The target was the TY-Chap N-terminal domain-containing protein from an Actinomycetes bacterium.

Target sequence: MESTIFEYLASRKGKQFTIESLSNVYTGIYFQGYSEPGGYITVEAASNISVKPPLDADNRKGLIKIGWEPPSDGLPNFIKFLDLKESENAEIAKLFVETLQDGYKLEIGTFKVEV

Starting antibody Fv, with heavy chain (HC) and light chain (LC) each numbered sequentially: VH: DVQLQESGPSLVKPSQTLSLTCSVTGDSITSGYWSWIRKFPGNRLEYMGYVSYSGDTYYNPSLKSRISITRDTSKNQYYLDLNSVTTEDTATYYCANSRGDYWGQGTLVTVSA VL: DIVLTQSPATLSVTPGNSVSLSCRASQSINYFLHWYQQKSHESPRLLIKYASMSESGIPSRFSGSGSGTDFTLSINSVETEDFGMYFCQQHFDEPVTFGGGTKLEIK

Folding the sequences together gives this model.
Amino acid sequence: MESTIFEYLASRKGKQFTIESLSNVYTGIYFQGYSEPGGYITVEAASNISVKPPLDADNRKGLIKIGWEPPSDGLPNFIKFLDLKESENAEIAKLFVETLQDGYKLEIGTFKVEV
Amino acid sequence: DVQLQESGPSLVKPSQTLSLTCSVTGDSITSGYWSWIRKFPGNRLEYMGYVSYSGDTYYNPSLKSRISITRDTSKNQYYLDLNSVTTEDTATYYCANSRGDYWGQGTLVTVSA
Amino acid sequence: DIVLTQSPATLSVTPGNSVSLSCRASQSINYFLHWYQQKSHESPRLLIKYASMSESGIPSRFSGSGSGTDFTLSINSVETEDFGMYFCQQHFDEPVTFGGGTKLEIK
């Protein structure tokens, strides 16, 4: 899982990337990332705009505990503005797996990523 | 408390190389990335380029063959060299961290015969 | 290059009134837009990052909004210390570019 994400991030080109997650619980889980000048990465995690059935309070608490900024005016997804260390591909892969497990509350073996 | 200070000549002749130094205190230049920006007469700002924490550089394509940004980590300094200057390069030159939180006070460089 | 167009070029205001400054991008830059203030004989000061997030220590009367191509810096109840130049900057794509500025001056 984590290595699949890492390999995708290491091979990707361009300014933006998207990673979708398939599970038996939700549809519409995805992550997006944007490369900024200077090597910084900004990442988004899907919110109730796309996720069905809707995420509940426990999901929201888990996402915030990980450090995701909740949706707001003009920013409809959960957002993280990564520092330079966090912007490394290995750290992004760890974050996305942690987010699937501890934010979206998915059990190991019940979800996979599509790149 | 991070501080940046530009230094270098205030007058450069056309066709010469403009060379400036940015001295950084309060943080290591190996912990972020560091930029040069200039402001022309008439308040137009131009982002010139940066040097990263690992020593990699980016240069604005408008300057690409004329610009060089280097660093000396032992002095905690980074440098701008701009080759083959013309009077159009007269500007106030700023060093800044790339997040834009900290700027030097700026140094006016006049290119004149 | 991504062009940022700021308007108006000059904005005259009586202290105590509120104003809005506009920045428009030539293509979508999502939320990757910063606002700077520059007073006479000073360096630029970061006010708002990522279109809407206030920098630490910035007075609450400053706020930013917008996404995509249209962005606004709002100053509620302008104070005399607020007069000067305001620039927007995009950091969505290289080269990083700035707007032409709006001069905020006393009416």
């Amino acid at each position: 899982m984590e290595s699949t994400i890492f390999e995708y991030l290491a091979s990707r080109k361009g300014k933006q990337f998207t990673i979708e997650s398939l599970s038996n619980v939700y549809t519409g889980i995805y992550f997006q990332g944007y490369s900024e000048p200077g090597g910084y990465i900004t990442v988004e995690a899907a919110s109730n705009i796309s996720v069905k059935p809707p995420l509940d309070a426990d999901n929201r608490k888990g996402l915030i505990k990980i450090g995701w900024e909740p949706p707001s005016d003009g920013l409809p997804n959960f957002i993280k503005f990564l520092d330079l260390k966090e912007s490394e591909n290995a750290e992004i892969a760890k974050l996305f797996v942690e987010t699937l497990q501890d934010g979206y509350k998915l059990e190991i073996g019940t979800f996979k990523v599509e790149v | 408390d991070v501080q940046l200070q530009e230094s270098g000549p205030s007058l450069v002749k056309p066709s010469q190389t403009l060379s400036l130094t940015c001295s950084v205190t309060g943080d290591s230049i190996t912990s972020g990335y560091w930029s040069w920006i200039r402001k022309f007469p008439g308040n137009r700002l131009e982002y010139m380029g940066y040097v990263s924490y690992s020593g990699d550089t980016y240069y604005n394509p408008s300057l690409k063959s004329r610009i060089s940004i280097t660093r000396d980590t032992s002095k905690n300094q980074y440098y701008l060299d701009l080759n083959s200057v013309t009077t159009e390069d007269t500007a106030t030159y700023y060093c800044a961290n790339s997040r834009g939180d900290y700027w030097g006070q700026g140094t006016l460089v006049t290119v004149s015969a | 290059d991504i062009v940022l167009t700021q308007s108006p070029a000059t904005l005259s205001v009586t202290p105590g009134n509120s104003v809005s400054l506009s920045c428009r991008a030539s293509q979508s830059i999502n939320y990757f837009l910063h606002w700077y203030q520059q007073k006479s004989h000073e360096s630029p000061r970061l006010l708002i990052k990522y279109a809407s997030m206030s920098e630490s220590g910035i007075p609450s009367r400053f706020s930013g909004s917008g996404s995509g191509t249209d962005f606004t810096l709002s100053i509620n109840s302008v104070e005399t210390e607020d007069f000067g130049m305001y620039f927007c900057q995009q950091h969505f794509d290289e080269p990083v570019t700035f707007g032409g500025g709006t001069k905020l001056e006393i009416k």

None of these antibodies was made or assayed, and every structure and binding effect is a computed prediction.

## Candidate 1

HC R99M and LC Y50D together made predicted binding much weaker than in the starting design. HC Arg99 had rested against target Tyr40, while LC Tyr50 had hydrogen-bonded to target Glu36 and packed against it and Phe81. The candidate could not be placed reliably on the target. An aspartate at LC 50 would bring negative charge toward Glu36, a plausible source of repulsion.

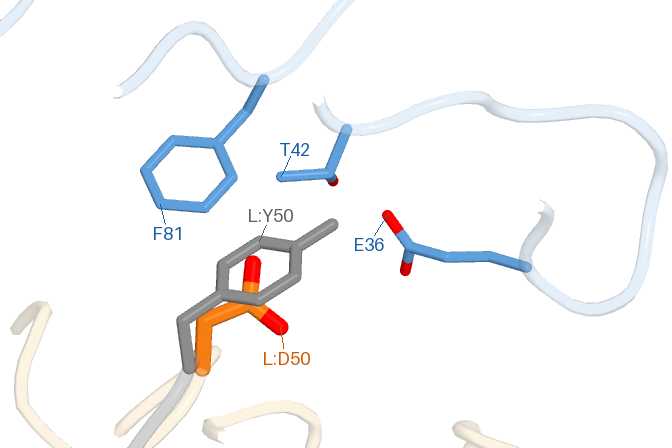
LC Y50D is overlaid on the earlier pose near target Glu36, Thr42 and Phe81, with the old side chain gray, the new one orange and target residues blue. Only one of the repeated predictions is pictured each time, with dashes for its possible hydrogen bonds; the text follows the consensus of the predictions, so the two can differ.

## Candidate 2

With LC Y31W and LC Y50F, computed binding went down. LC Tyr31 had lain against target Thr42, Leu75 and Ile79 and hydrogen-bonded to Glu44. Tryptophan may have been too bulky there, and phenylalanine lacked the hydroxyl that LC Tyr50 offered to target Glu36. No dependable binding geometry emerged to separate these possibilities.

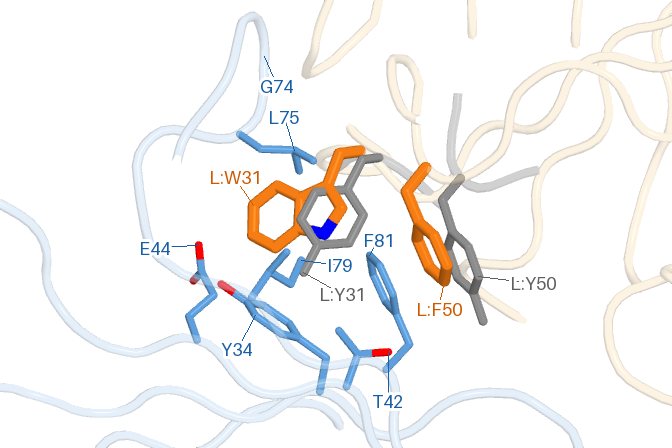
LC Y31W and Y50F are shown with target Tyr34, Thr42, Glu44, Leu75, Ile79 and Phe81.

## Candidate 3

The pair HC Y50F and LC Y50L was predicted to be tolerated, with binding about unchanged, and was not adopted. HC Phe50 covered target Gly38 as tyrosine had, suggesting that the hydroxyl was dispensable. LC Leu50 lost the contacts with target Glu36 but stayed against Phe81. HC Arg99, LC His34 and LC Lys49 also reached Phe81, perhaps offsetting that loss and two others: LC Met53 left Phe81, and LC Tyr31 left target Ile79.

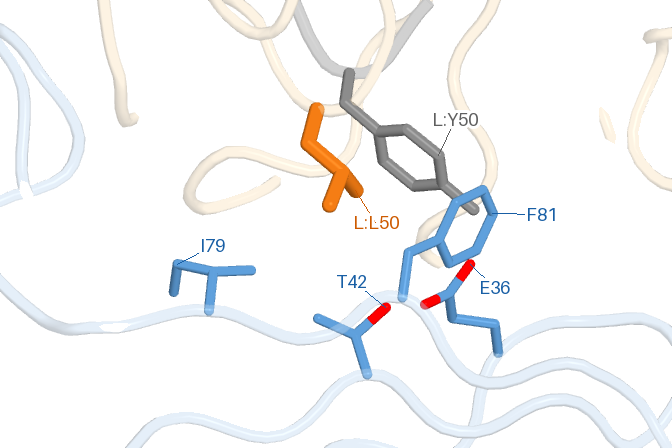
LC Y50L is shown with target Glu36, Thr42, Ile79 and Phe81.

## Candidate 4

HC R99Y with LC N30L left predicted binding essentially level, so the starting design stayed. HC Tyr99 took over arginine's packing against target Tyr40, which apparently did not require a positive charge. LC Leu30 replaced asparagine's hydrogen bond to target Tyr34 with a nonpolar contact to the same residue.

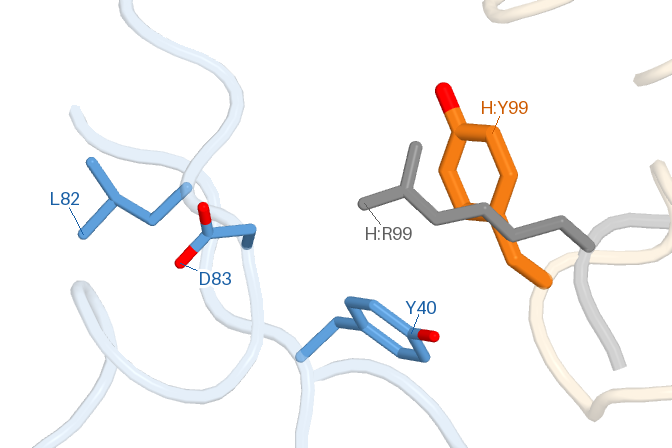
HC R99Y is shown with target Tyr40, Leu82 and Asp83.

## Candidate 5

Combining HC Y33E and LC Y31E was predicted to be severely damaging, and the complex had no well-defined arrangement. HC Tyr33 had covered target Gly38, where the absence of a side chain lets a flat ring approach the backbone. Glutamate offered no such face. At LC 31 it would also put a charge beside nonpolar target Leu75 and Ile79 and acidic Glu44.

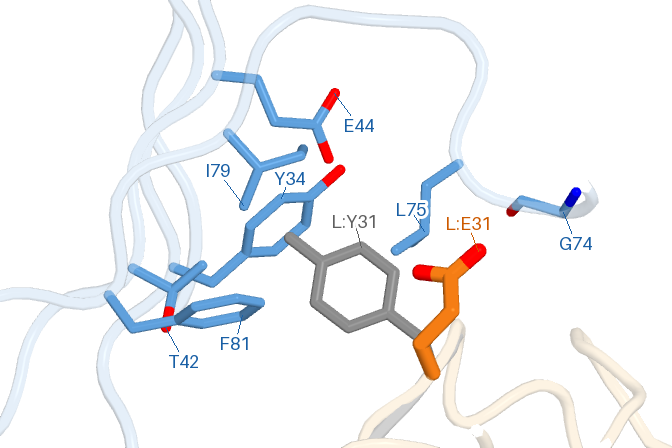
LC Y31E is overlaid on the earlier pose near target Thr42, Glu44, Leu75 and Ile79.

## Candidate 6

HC S98A and LC M53F made predicted binding stronger, and this candidate became the best design so far. LC Met53 had packed only against target Phe81, whereas phenylalanine also reached Glu69 and Leu75. HC Ala98 grazed target Tyr40, where serine had made no consistent contact. The ring's broader coverage of a largely nonpolar patch was an attractive explanation, although the edits were not tried separately.

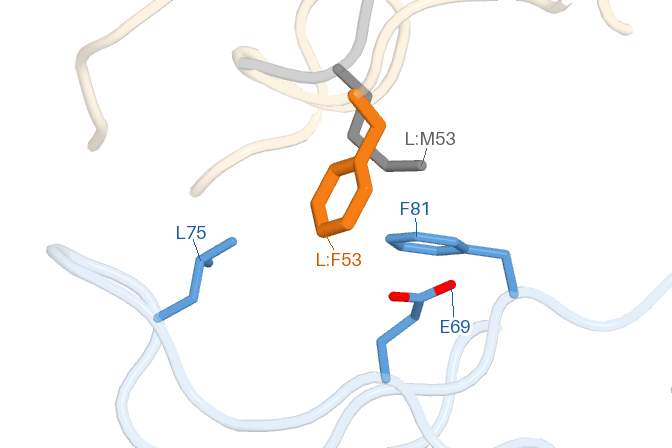
LC M53F is shown with target Glu69, Leu75 and Phe81.

## Candidate 7

Computed binding fell below that of candidate 6 when LC N30M and LC Y50V were introduced. LC Met30 packed against target Tyr34, which asparagine had only brushed in that design. LC Val50 kept target Phe81, now joined by LC Lys49, but lost both the hydrogen bond and the packing with Glu36. LC Tyr31 also slipped from target Thr42. Since leucine had been tolerated at LC 50 without the hydrogen bond, valine's shorter reach may have mattered more.

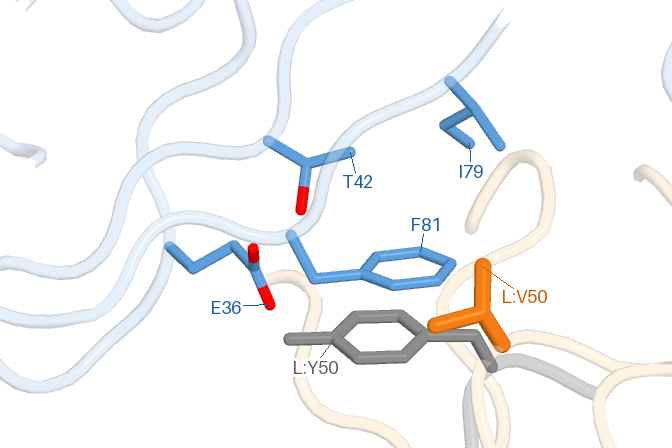
LC Y50V is shown with target Glu36, Thr42, Ile79 and Phe81.

## Candidate 8

HC Y33L plus LC F32W sent computed binding sharply down. In the best design so far, HC Tyr33 spanned target Gly38, Gly39 and Leu84, and LC Phe32 fitted against target Tyr34, Glu36 and Thr42. The new geometry was uncertain, but branched leucine may have matched the glycines poorly, and tryptophan may have crowded a site suited to a smaller ring.

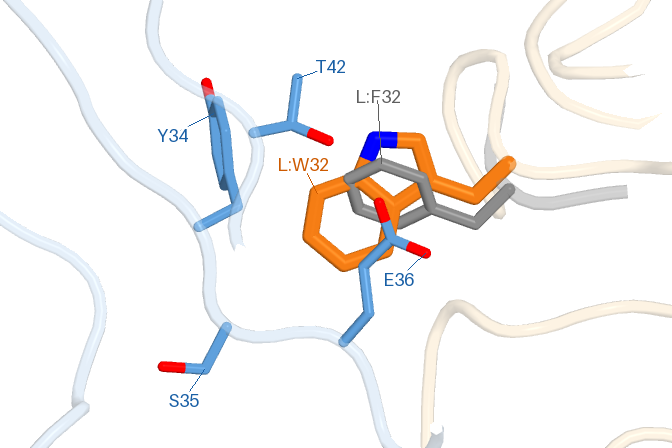
LC F32W is shown with target Tyr34, Ser35, Glu36 and Thr42.

## Candidate 9

Predicted binding was far weaker with HC Y33W and LC V96F, and no credible complex was obtained. Both edits enlarged residues already in contact: HC Tyr33 on target Gly38, Gly39 and Leu84, and LC Val96 on target Pro37. Overfilling around this short stretch of the target was a reasonable inference, though either edit could have been responsible.

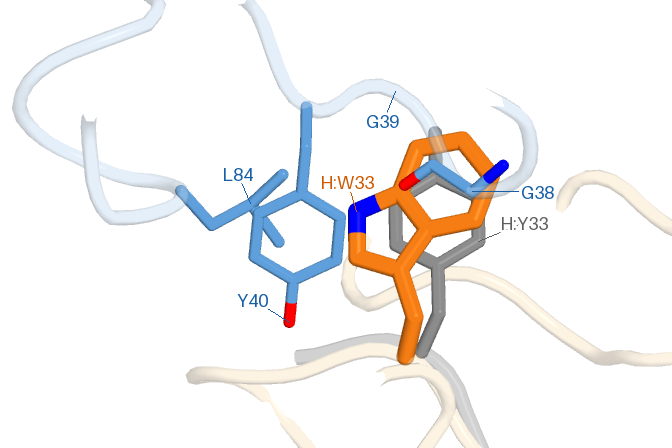
HC Y33W is overlaid on the earlier pose near target Gly38, Gly39, Tyr40 and Leu84.

## Candidate 10

Introducing HC G32D and LC Y50H was predicted to be tolerated, without a clear gain, and candidate 6 remained in place. HC Asp32 formed a hydrogen bond to target Tyr40, where glycine had merely skimmed Leu84. LC His50 preserved the hydrogen bond to target Glu36 and the packing on Phe81, though not the packing on Glu36. Its polar ring seemed able to do much of tyrosine's work.

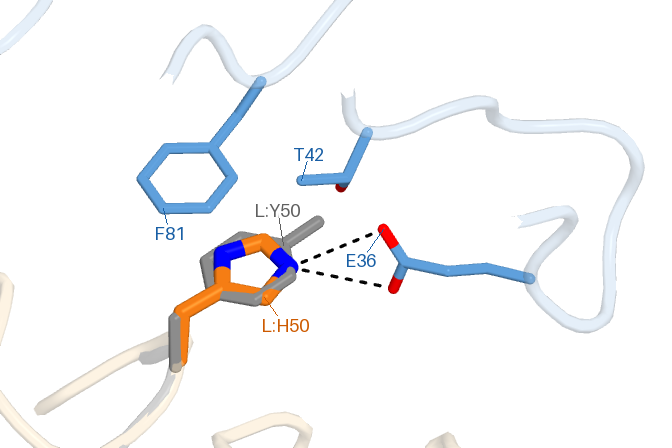
LC Y50H is shown with target Glu36, Thr42 and Phe81.

## Candidate 11

HC Y50T paired with LC Y50N was predicted to be highly damaging. The edits removed one ring from target Gly38 and another from Glu36 and Phe81, and the binding mode could no longer be resolved. Both small polar replacements could form hydrogen bonds, but they probably supplied too little packing surface.

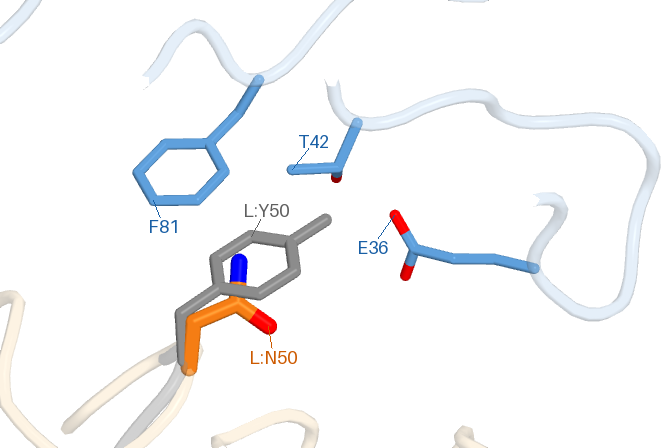
LC Y50N is overlaid on the earlier pose near target Glu36, Thr42 and Phe81.

## Candidate 12

After HC S31Y and HC R99G, predicted binding was weaker. HC Ser31 had scarcely met target Leu84, whereas tyrosine packed against Lys85 and hydrogen-bonded to its backbone. In candidate 6, however, HC Arg99 packed on target Tyr40, formed a salt bridge with Glu36 and hydrogen-bonded to the Leu82 backbone. Glycine retained only a faint touch on Tyr40. Removing this side chain altogether probably cost more than the new tyrosine supplied.

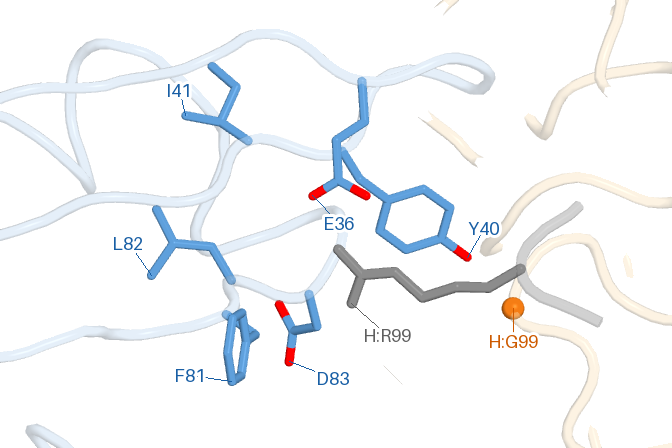
HC R99G is shown with target Glu36, Tyr40, Phe81 and Leu82.

## Candidate 13

HC Y53K together with LC F92Y was predicted to be advantageous, and both edits were carried forward in the new best design so far. HC Tyr53 had no persistent contact in candidate 6, but lysine formed a salt bridge with target Glu88. LC Tyr92 kept phenylalanine's packing and backbone hydrogen bond with target Lys15, and neighboring LC Asp93 gained a salt bridge to that lysine. These complementary charge pairs may have accounted for the improvement.

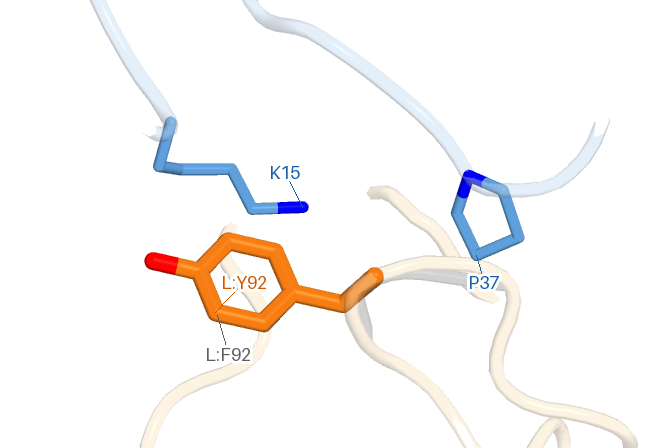
LC F92Y is shown with target Lys15 and Pro37.

## Candidate 14

Relative to candidate 13, HC Y33D and LC D93H lowered computed binding greatly. HC Asp33 touched target Gly38 and Tyr40 but gave up tyrosine's contacts with Gly39 and Leu84. LC His93 lost the salt bridge to target Lys15 and only glanced off Pro37. The bridge from HC Lys53 to target Glu88 disappeared too, so the decline could have reflected both poorer packing and lost charge pairing.

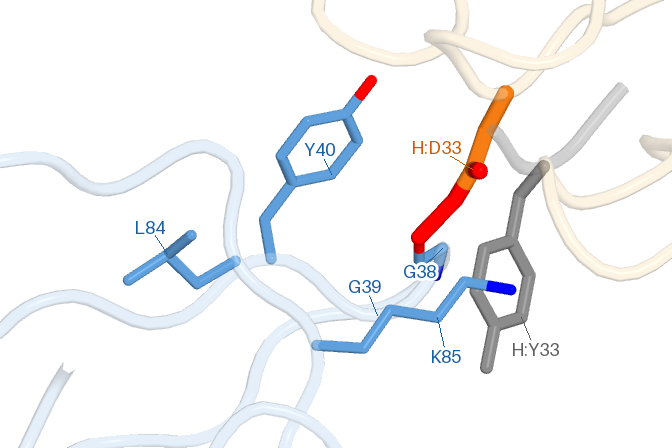
HC Y33D is shown with target Gly38, Gly39, Tyr40, Leu84 and Lys85.

## Candidate 15

With HC R99M and LC Y31I, computed binding went up, making this the best design so far. HC Met99 maintained arginine's packing on target Tyr40. LC Ile31 gave up tyrosine's contacts with target Thr42, Glu44 and Ile79, kept Leu75 and added Phe81, a pair suited to its nonpolar side chain. LC Tyr92 shifted from packing on target Lys15 to packing on Tyr34, with a backbone hydrogen bond to it. The presence of R99M here pointed to LC Y50D as the likelier liability in candidate 1, although the backgrounds differed.

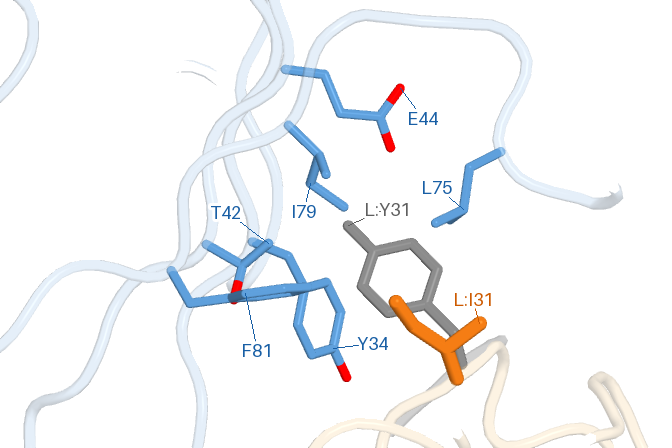
LC Y31I is shown with target Thr42, Glu44, Leu75, Ile79 and Phe81.

## Candidate 16

Predicted binding became much weaker than in candidate 15 with HC Y33Q and HC A98Y, and the antibody's placement was unreliable. Glutamine removed the ring lying across target Gly38, Gly39 and Leu84. HC Ala98 had only lightly contacted target Gly38 and Tyr40, but there may have been too little room for tyrosine.

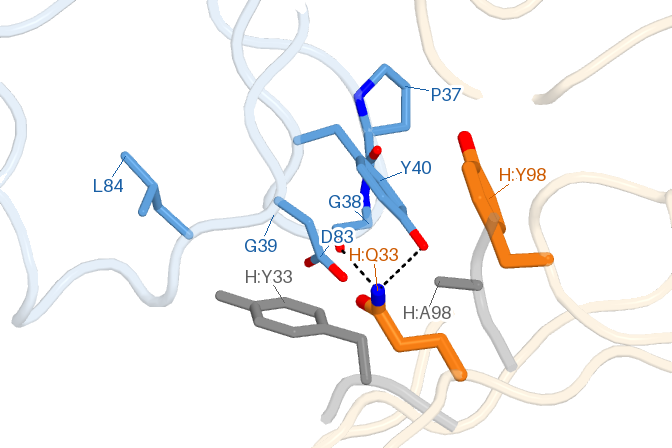
HC Y33Q and A98Y are shown with target Pro37, Gly38, Gly39, Tyr40 and Leu84.

## Candidate 17

HC Y50N and LC I31S caused a steep drop in computed binding. No trustworthy complex was modelled, so the explanation rested on the old contacts. Small polar side chains probably could not replace HC Tyr50 over target Gly38 or LC Ile31 against target Leu75 and Phe81.

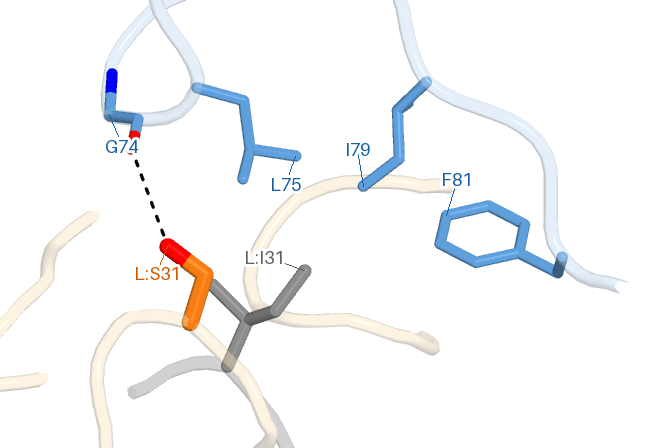
LC I31S is shown with target Gly74, Leu75, Ile79 and Phe81.

## The final design and the target's preferences

Candidate 15 was the best overall, with a confidently modelled interface and much stronger predicted binding than the start. It carried HC Y53K, S98A and R99M, and LC Y31I, M53F and F92Y.

Final sequence: VH: DVQLQESGPSLVKPSQTLSLTCSVTGDSITSGYWSWIRKFPGNRLEYMGYVSKSGDTYYNPSLKSRISITRDTSKNQYYLDLNSVTTEDTATYYCANAMGDYWGQGTLVTVSA VL: DIVLTQSPATLSVTPGNSVSLSCRASQSINIFLHWYQQKSHESPRLLIKYASFSESGIPSRFSGSGSGTDFTLSINSVETEDFGMYFCQQHYDEPVTFGGGTKLEIK

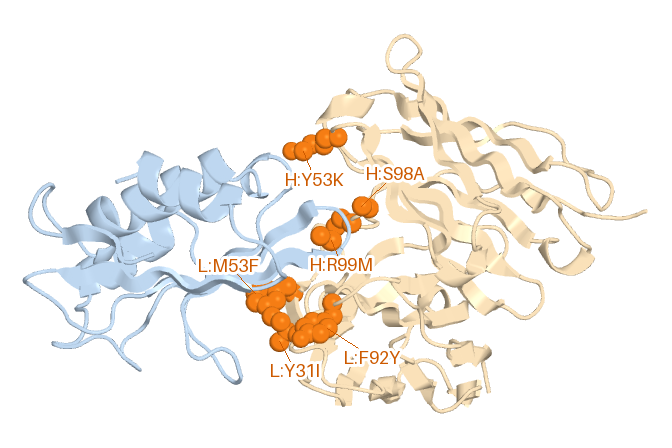
The whole final complex is shown with the target pale blue, the antibody pale orange and the side chains that differ from the start as orange spheres.

The predictions favored aromatic cover for target Gly38 and Gly39: tyrosine at HC 33, and tyrosine or phenylalanine at HC 50. Target Pro37 was met by LC His91, Glu94 and Val96, and target Tyr34 by the rings of LC Phe32 and Tyr92. Target Glu36 took hydrogen bonds from LC His91 and Tyr50, although histidine or leucine was tolerated at LC 50.

Around target Leu75 and Phe81, the predictions favored nonpolar side chains, namely LC Ile31 and Phe53. Target Tyr40 appeared to want a substantial side chain at HC 99, not necessarily a charged one. Opposite charges at HC Lys53 and LC Asp93 suited target Glu88 and Lys15.

Because edits came in pairs, individual blame remained an inference. The predictions nevertheless argued against all five replacements tried for HC Tyr33, acidic residues at LC 31 or LC 50, and bulkier residues at LC 31, LC 32, LC 96 or HC 98. They also disfavored glycine at HC 99 and small side chains at HC 50, LC 31 or LC 50.